# Side-chain substitutions in a minibinder against an Enterococcus TIM44-like protein

The target is a TIM44-like domain-containing protein from Enterococcus.

Target sequence: MFYLLLCQERNNKKKELCATVENIFLTIQNAWDHETLEKVRNCYTQRLFEEHQRVLQENEADGVKNHTKKVSIQGLENYRKIHEESFSIRIDFSCLDYTIDRRDRRVISGSRRRQQQFSQIWYFDYDQEGKHWRADFIQPIYTD

Starting minibinder: MTTQQKINLIFEILEEILEIGREISPEAARKAAQAVRAFAEIARKIREKQRKKNKKYRRNILYQ

Co-folded model of the target and the binder:
């Protein structure tokens, strides 16, 4: 009886963690597409937020904008606890990825139509004061 | 191997070492976790330098 209850609690915690990861991931991708990262700062540690803000600022200085649209999560895999307040997880997803020139809206790289496949390992740290998880590091996976 | 492929491989090895450390002792697990965090700091610095050299591949967060 206790074993079954422990298994159910473990499954519920896993489902909650997966839902949290998916929500943070999709929230960040949408904010990236809309250039509204400030609105979702609580999804980030300070250092990852600053890294993504620098890319956004560099794109603006270069007169370009990147879009991530039709983001579809295909799987969350390979959960790894790093320590009590830190874990990593692999996210497999697809999306449209294209960059436009801000002056004439011409696509300078990527495609408005082609759904591309990506895999990334996301690292999360728990914010004890805010009582929620924050994305801290993202590692792209290259699959030759 | 590209630099990012090397970084990916090192993280895979460090995370396996973390799993092994958990089977050995709490202290081994803590040291392995510290190694993961330390290497993440190195990886951040390497990628920042690469970002400055090749903005074409760094215009979106999908390749960060």
């Amino acid at each position: 009886m206790f074993y079954l209850l422990l298994c159910q609690e473990r499954n519920n915690k896993k489902k909650e963690l997966c839902a949290t990861v998916e929500n943070i991931f999709l929230t960040i991708q949408n904010a990236w597409d809309h250039e509204t990262l400030e609105k979702v700062r609580n999804c980030y540690t300070q250092r990852l937020f600053e890294e993504h803000q620098r890319v956004l600022q560099e794109n603006e200085a270069d007169g370009v904008k990147n879009h991530t649209k039709k983001v579809s999560i295909q799987g969350l895999e390979n959960y790894r606890k790093i320590h009590e307040e830190s874990f990593s997880i692999r996210i497999d997803f697809s999306c449209l990825d294209y960059t436009i020139d801000r002056r004439d809206r011409r696509v300078i790289s990527g495609s408005r139509r082609r759904q591309q496949q990506f895999s990334q390992i996301w690292y999360f740290d728990y914010d004890q004061e805010g009582k929620h998880w924050r994305a801290d590091f993202i590692q792209p996976i290259y699959t030759d | 191997m590209t630099t990012q492929q090397k970084i990916n491989l090192i993280f895979e090895i460090l995370e396996e070492i973390l799993e092994i450390g958990r089977e050995i002792s709490p202290e081994a697990a803590r040291k392995a976790a510290q190694a993961v965090r330390a290497f993440a700091e190195i990886a951040r610095k390497i990628r920042e330098k690469q970002r400055k050299k090749n903005k074409k591949y760094r215009r979106n967060i999908l390749y960060q």

All structures and binding outcomes here are computational predictions, and none has been measured.

1. The first candidate combines Phe11Arg and Glu48Gln, and is predicted to bind more weakly than the starting design, which remains the parent (the best design so far). Binder Phe11 lies against target Tyr123, Phe137 and Gln139, while Glu48 pairs with target Arg54. Losing either interaction could matter, but the candidate cannot be placed reliably on the target.

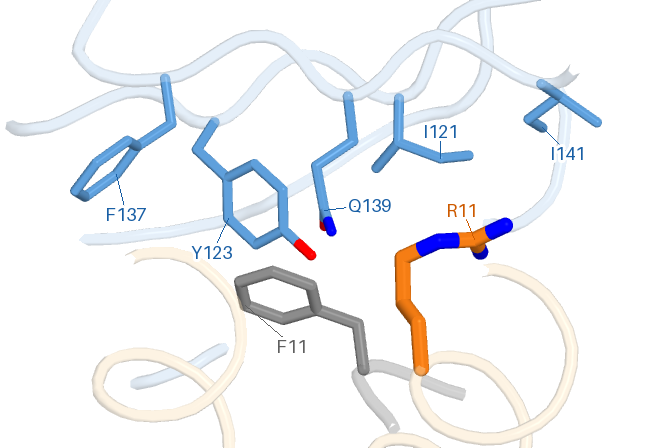
Phe11Arg near target Tyr123, Phe137 and Gln139, with the old side chain gray, the new one orange and target residues blue. These views use one predicted model apiece and draw its polar contacts as dashes; the text goes by what most predictions agree on, which may be fewer bonds.

2. Ile7His is predicted to impair binding severely and is dropped. Ile7, on the binder's first helix, only grazes target Gln139, and the new binding geometry is uncertain, so the contacts do not explain the loss.

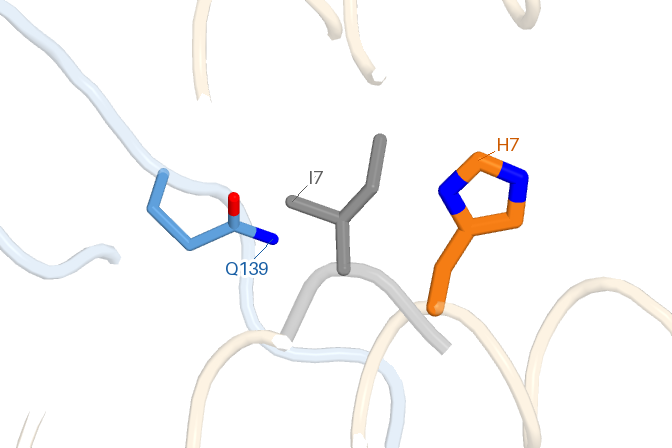
Ile7His beside target Gln139.

3. Ala40Arg is predicted to improve binding greatly and gives a new parent. On the binder's second helix, alanine scarcely reaches target Phe137. Arginine rests against target Tyr123 and Phe137 and forms salt bridges with Asp125 and Asp136. Its long stem and positive tip appear well matched to an aromatic patch edged with acids.

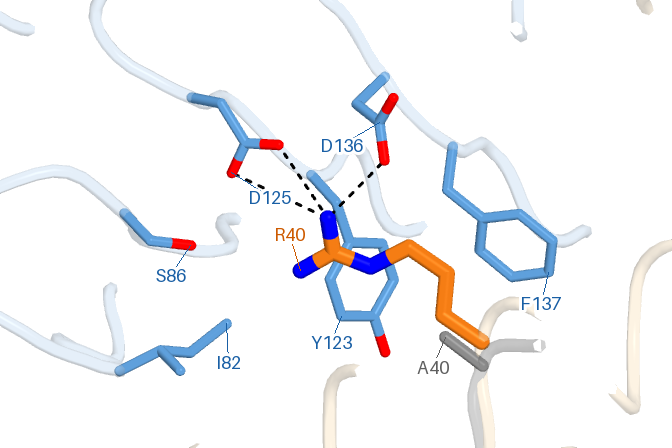
Ala40Arg among target Tyr123, Asp125, Asp136 and Phe137.

4. Together, Arg22Val and Arg37Leu are predicted to be beneficial, and both carry forward. Position 22, on the first helix, gives up hydrogen bonds to the backbone of target Lys81 and Ile82. Position 37, on the second, trades a salt bridge with target Asp125 for packing against Ile82. That hydrophobic contact may be the gain, though this pair alone cannot show it.

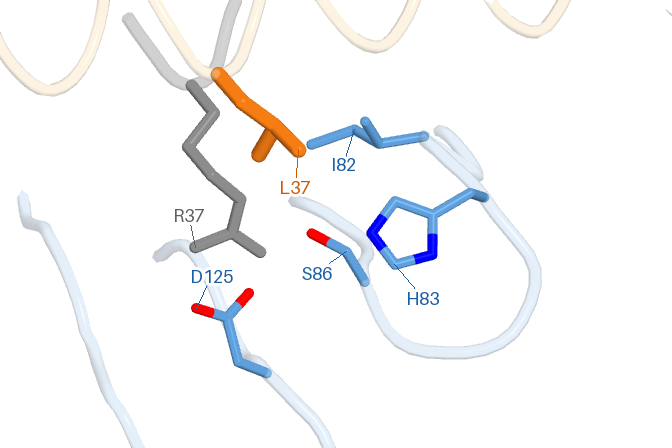
Arg37Leu near target Ile82, His83 and Asp125.

5. Arg58Ser is predicted to be neutral, so the parent stays. In the binder's terminal loop, either side chain merely brushes target Val55, which suggests there is little to lose.

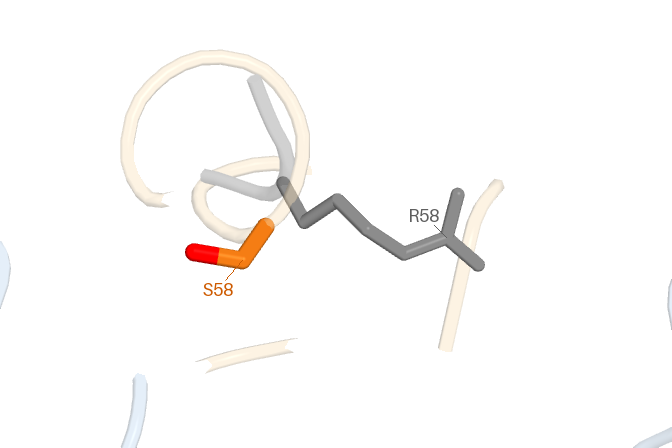
Arg58Ser, with no target residue near enough to draw.

6. With Arg40His, the candidate is predicted to bind more weakly and is set aside. Histidine still meets target Tyr123 and Phe137, but the salt bridges to Asp125 and Asp136 vanish. Since alanine also lacks them, arginine's reach and charge probably matter beyond packing alone.

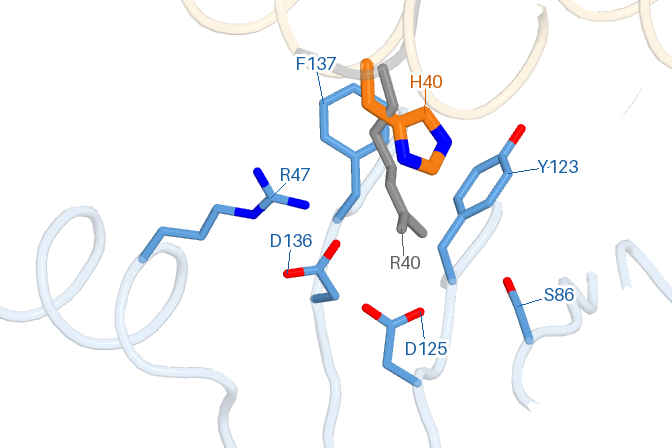
Arg40His among target Tyr123, Asp125, Asp136 and Phe137.

7. Pairing Glu15Phe with Arg58Ser is predicted to improve binding, and this candidate becomes the parent. On the first helix, Glu15 makes a salt bridge with target Arg80 and hydrogen bonds with Ser88 and Tyr123. Phenylalanine instead packs against target Arg80, Ile82 and Tyr123, while binder Ser58 makes only glancing contact. Arg58Ser alone is neutral, so the gain likely comes from the ring covering nonpolar surface.

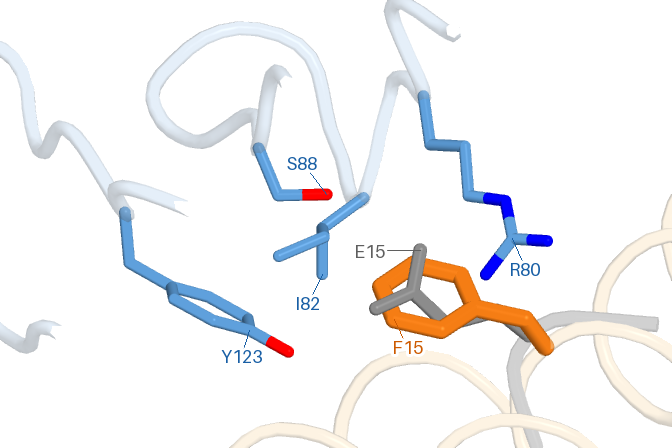
Glu15Phe beside target Arg80, Ile82, Ser88 and Tyr123.

8. Glu12Arg plus Ala33Met is predicted to be strongly deleterious, and neither is kept. Binder position 12 loses its salt bridge to target Arg80, position 33 loses its packing against target Ile82, and neither new side chain finds a stable partner. Charge repulsion and crowding are plausible causes, but cannot be separated here.

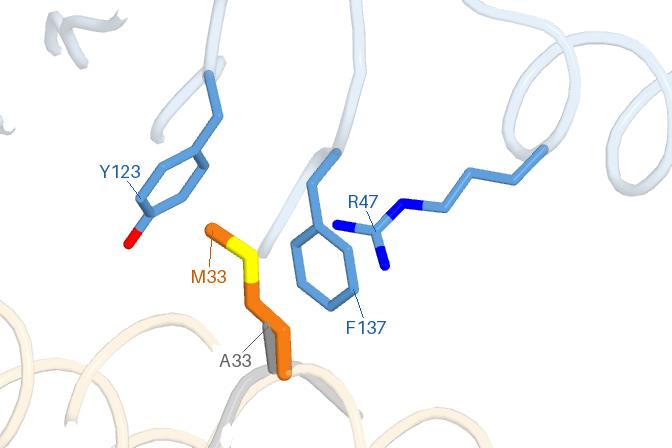
Ala33Met, with the old binder overlaid on the new pose and target Arg47, Tyr123 and Phe137 drawn.

9. The reversal Val22Arg is predicted to leave binding about the same and is not adopted. Valine has no lasting target contact, while arginine restores hydrogen bonds to the backbone of target Lys81 and Ile82. These seem to add little, pointing to Leu37 as the likelier source of candidate 4's gain.

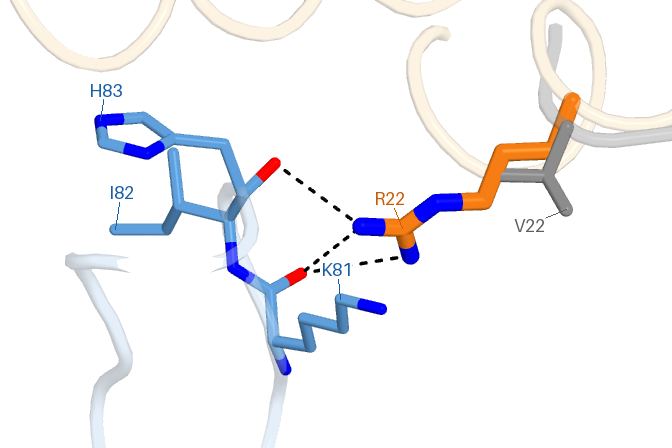
Val22Arg near target Lys81, Ile82 and His83.

10. Gln64Asn, at the binder's C-terminus, is predicted to be neutral, leaving the parent in place. Glutamine skims target Pro140, whereas asparagine meets Val55 and makes a backbone hydrogen bond with His52. Contacts from a potentially mobile chain end may be worth little.

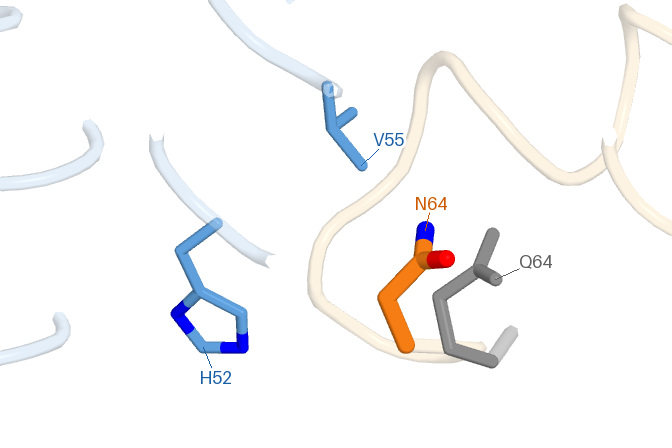
Gln64Asn beside target His52 and Val55.

11. The Arg59Leu candidate is predicted to bind more tightly and takes over as parent. In the binder's loop, arginine contacts target Asn59 and Val64 and pairs with Asp62. Leucine instead settles against target Trp32 and His52, with a backbone hydrogen bond to Asn66. The pose shifts: binder Ile61 leaves those rings, and binder Tyr57 picks up target Asn59. The benefit may reflect both the hydrophobic fit and this rearrangement.

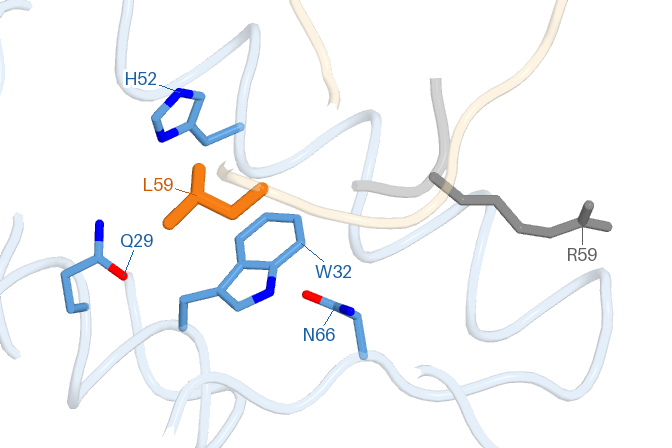
Arg59Leu near target Trp32, His52 and Asn66, with the old binder overlaid on the new pose.

12. Predicted binding holds steady with Gln64Val, which is not retained. Glutamine lightly touches target Phe118, Pro140 and Tyr142, and valine only Tyr142. The terminus again seems tolerant.

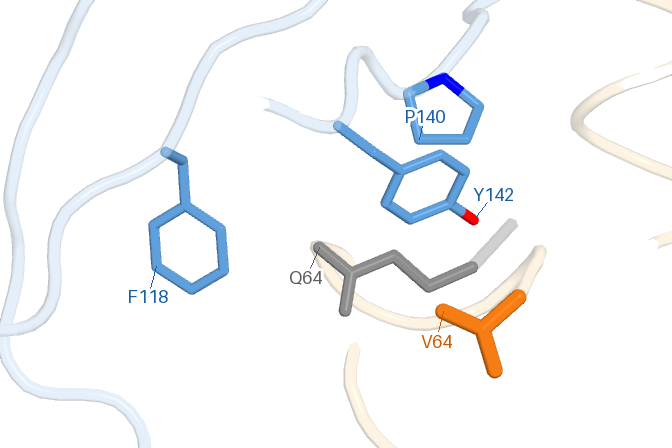
Gln64Val near target Phe118, Pro140 and Tyr142.

13. Leu59Phe is predicted to be neutral, so leucine stays. The ring keeps the contacts with target Trp32 and His52 and adds Ile28, Gln29 and Trp122. Leucine apparently supplies enough nonpolar bulk already.

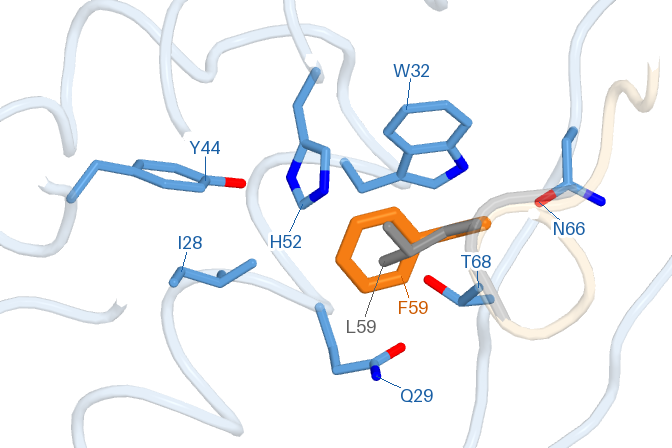
Leu59Phe among target Ile28, Gln29, Trp32 and His52.

14. Gln4Ile is predicted neither to improve nor to impair binding, and the parent stands. Near the binder's N-terminus, glutamine lies against target Pro140 and Tyr142, while isoleucine just reaches Pro140. This packing looks dispensable.

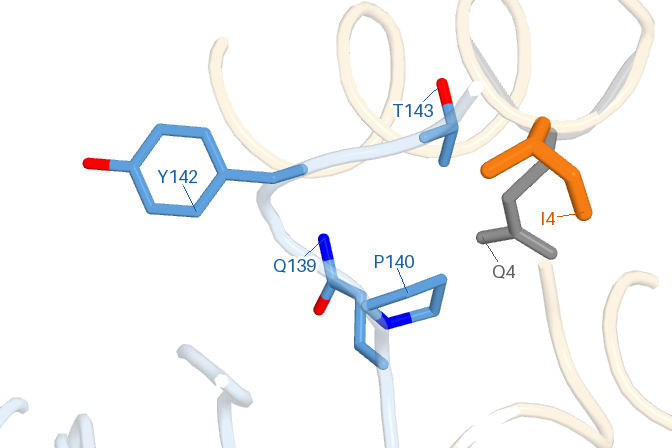
Gln4Ile beside target Pro140 and Tyr142.

15. Lys55Arg makes little predicted difference to binding and is left out. Both loop residues form a salt bridge with target Asp62, and arginine adds one to Glu58. Competition from water may limit the value of the extra pairing.

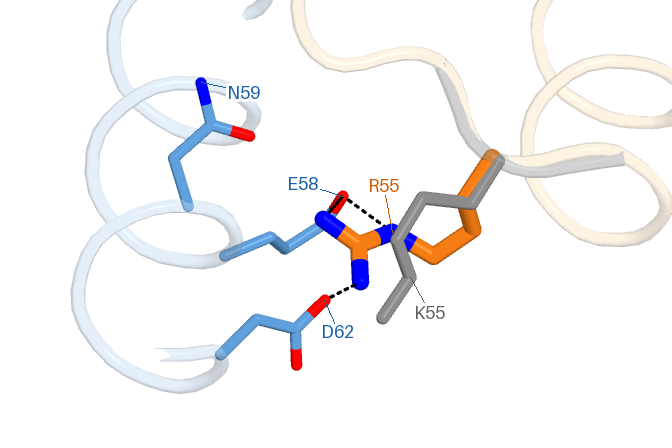
Lys55Arg near target Glu58, Asn59 and Asp62.

16. The Leu59Ile candidate is predicted to bind about as tightly as the parent and does not replace it. Isoleucine still covers target Trp32 and His52 but lacks the backbone hydrogen bond to Asn66. Hydrophobic character, shared with leucine and phenylalanine, seems to count for more than exact shape.

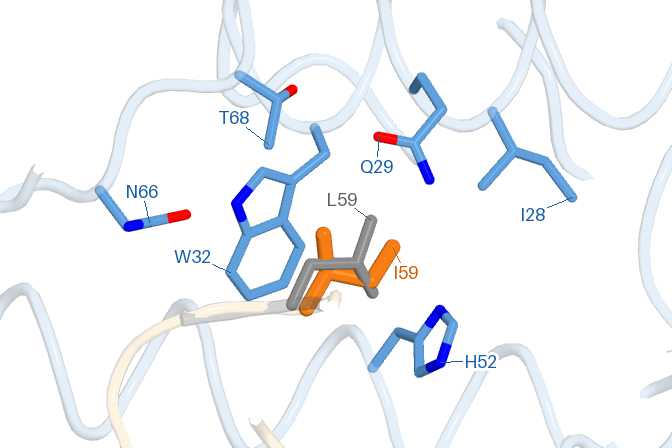
Leu59Ile beside target Trp32, His52 and Asn66.

17. Arg47Gln, on the binder's second helix, is predicted to be neutral and is not carried forward. Glutamine preserves both the packing against target Phe137 and the hydrogen bond to the Ile138 backbone, so the charge appears unnecessary.

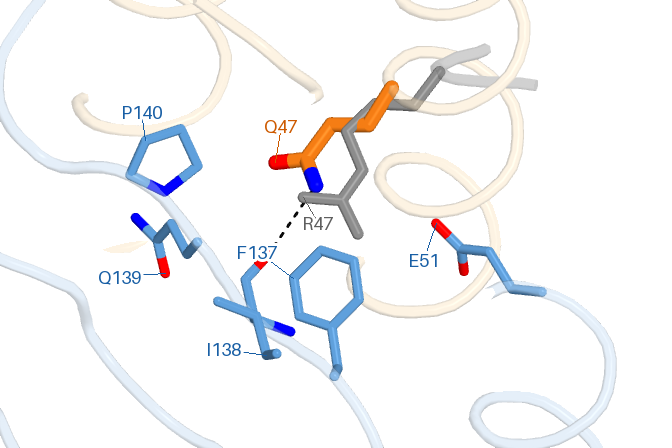
Binder Arg47Gln near target Phe137 and Ile138.

18. Combining Asn8Gly and Val36Ile leaves predicted binding essentially unchanged, and the parent is kept. Glycine gives up hydrogen bonds to target Gln139 and the Pro140 backbone, while either residue at binder position 36 touches target Ile82. Both effects may be small, or they may cancel.

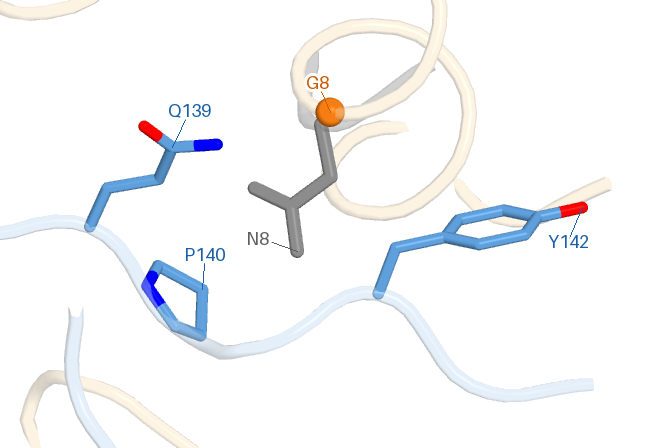
Asn8Gly near target Gln139, Pro140 and Tyr142.

The best design overall is candidate 11, which is predicted to bind far more tightly than the start. It carries Glu15Phe, Arg22Val, Arg37Leu, Ala40Arg, Arg58Ser and Arg59Leu.

Final sequence: MTTQQKINLIFEILFEILEIGVEISPEAARKAAQAVLAFREIARKIREKQRKKNKKYSLNILYQ

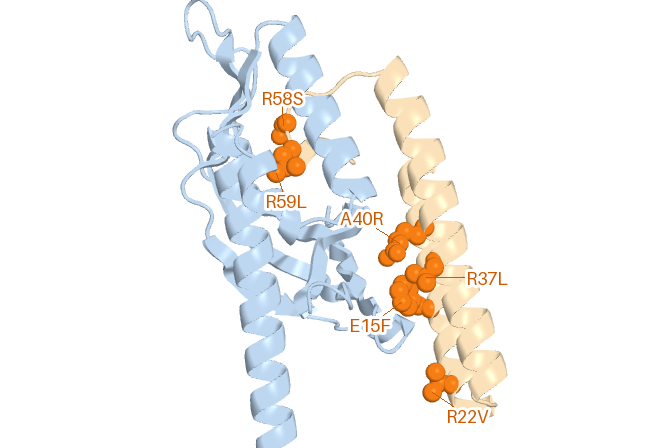
The final complex, with the target pale blue, the binder pale orange and side chains that differ from the start as orange spheres.

Against this target, the predictions favor hydrophobic packing supported by well-placed charge. The clearest preference is for arginine at binder position 40, lying across target Tyr123 and Phe137 to reach Asp125 and Asp136. They also favor phenylalanine at 15 and probably leucine at 37, both against target Ile82. In the binder's loop, position 59 suits leucine, isoleucine or phenylalanine against target Trp32 and His52.

The predictions argue against alanine or histidine at binder position 40, and histidine at 7. Keeping binder Phe11, Glu12, Ala33 and Glu48 is prudent, although the evidence comes only from paired substitutions. Avoid judging a design by added contacts alone: extra polar interactions from binder positions 22, 55 and 64 bring no predicted gain.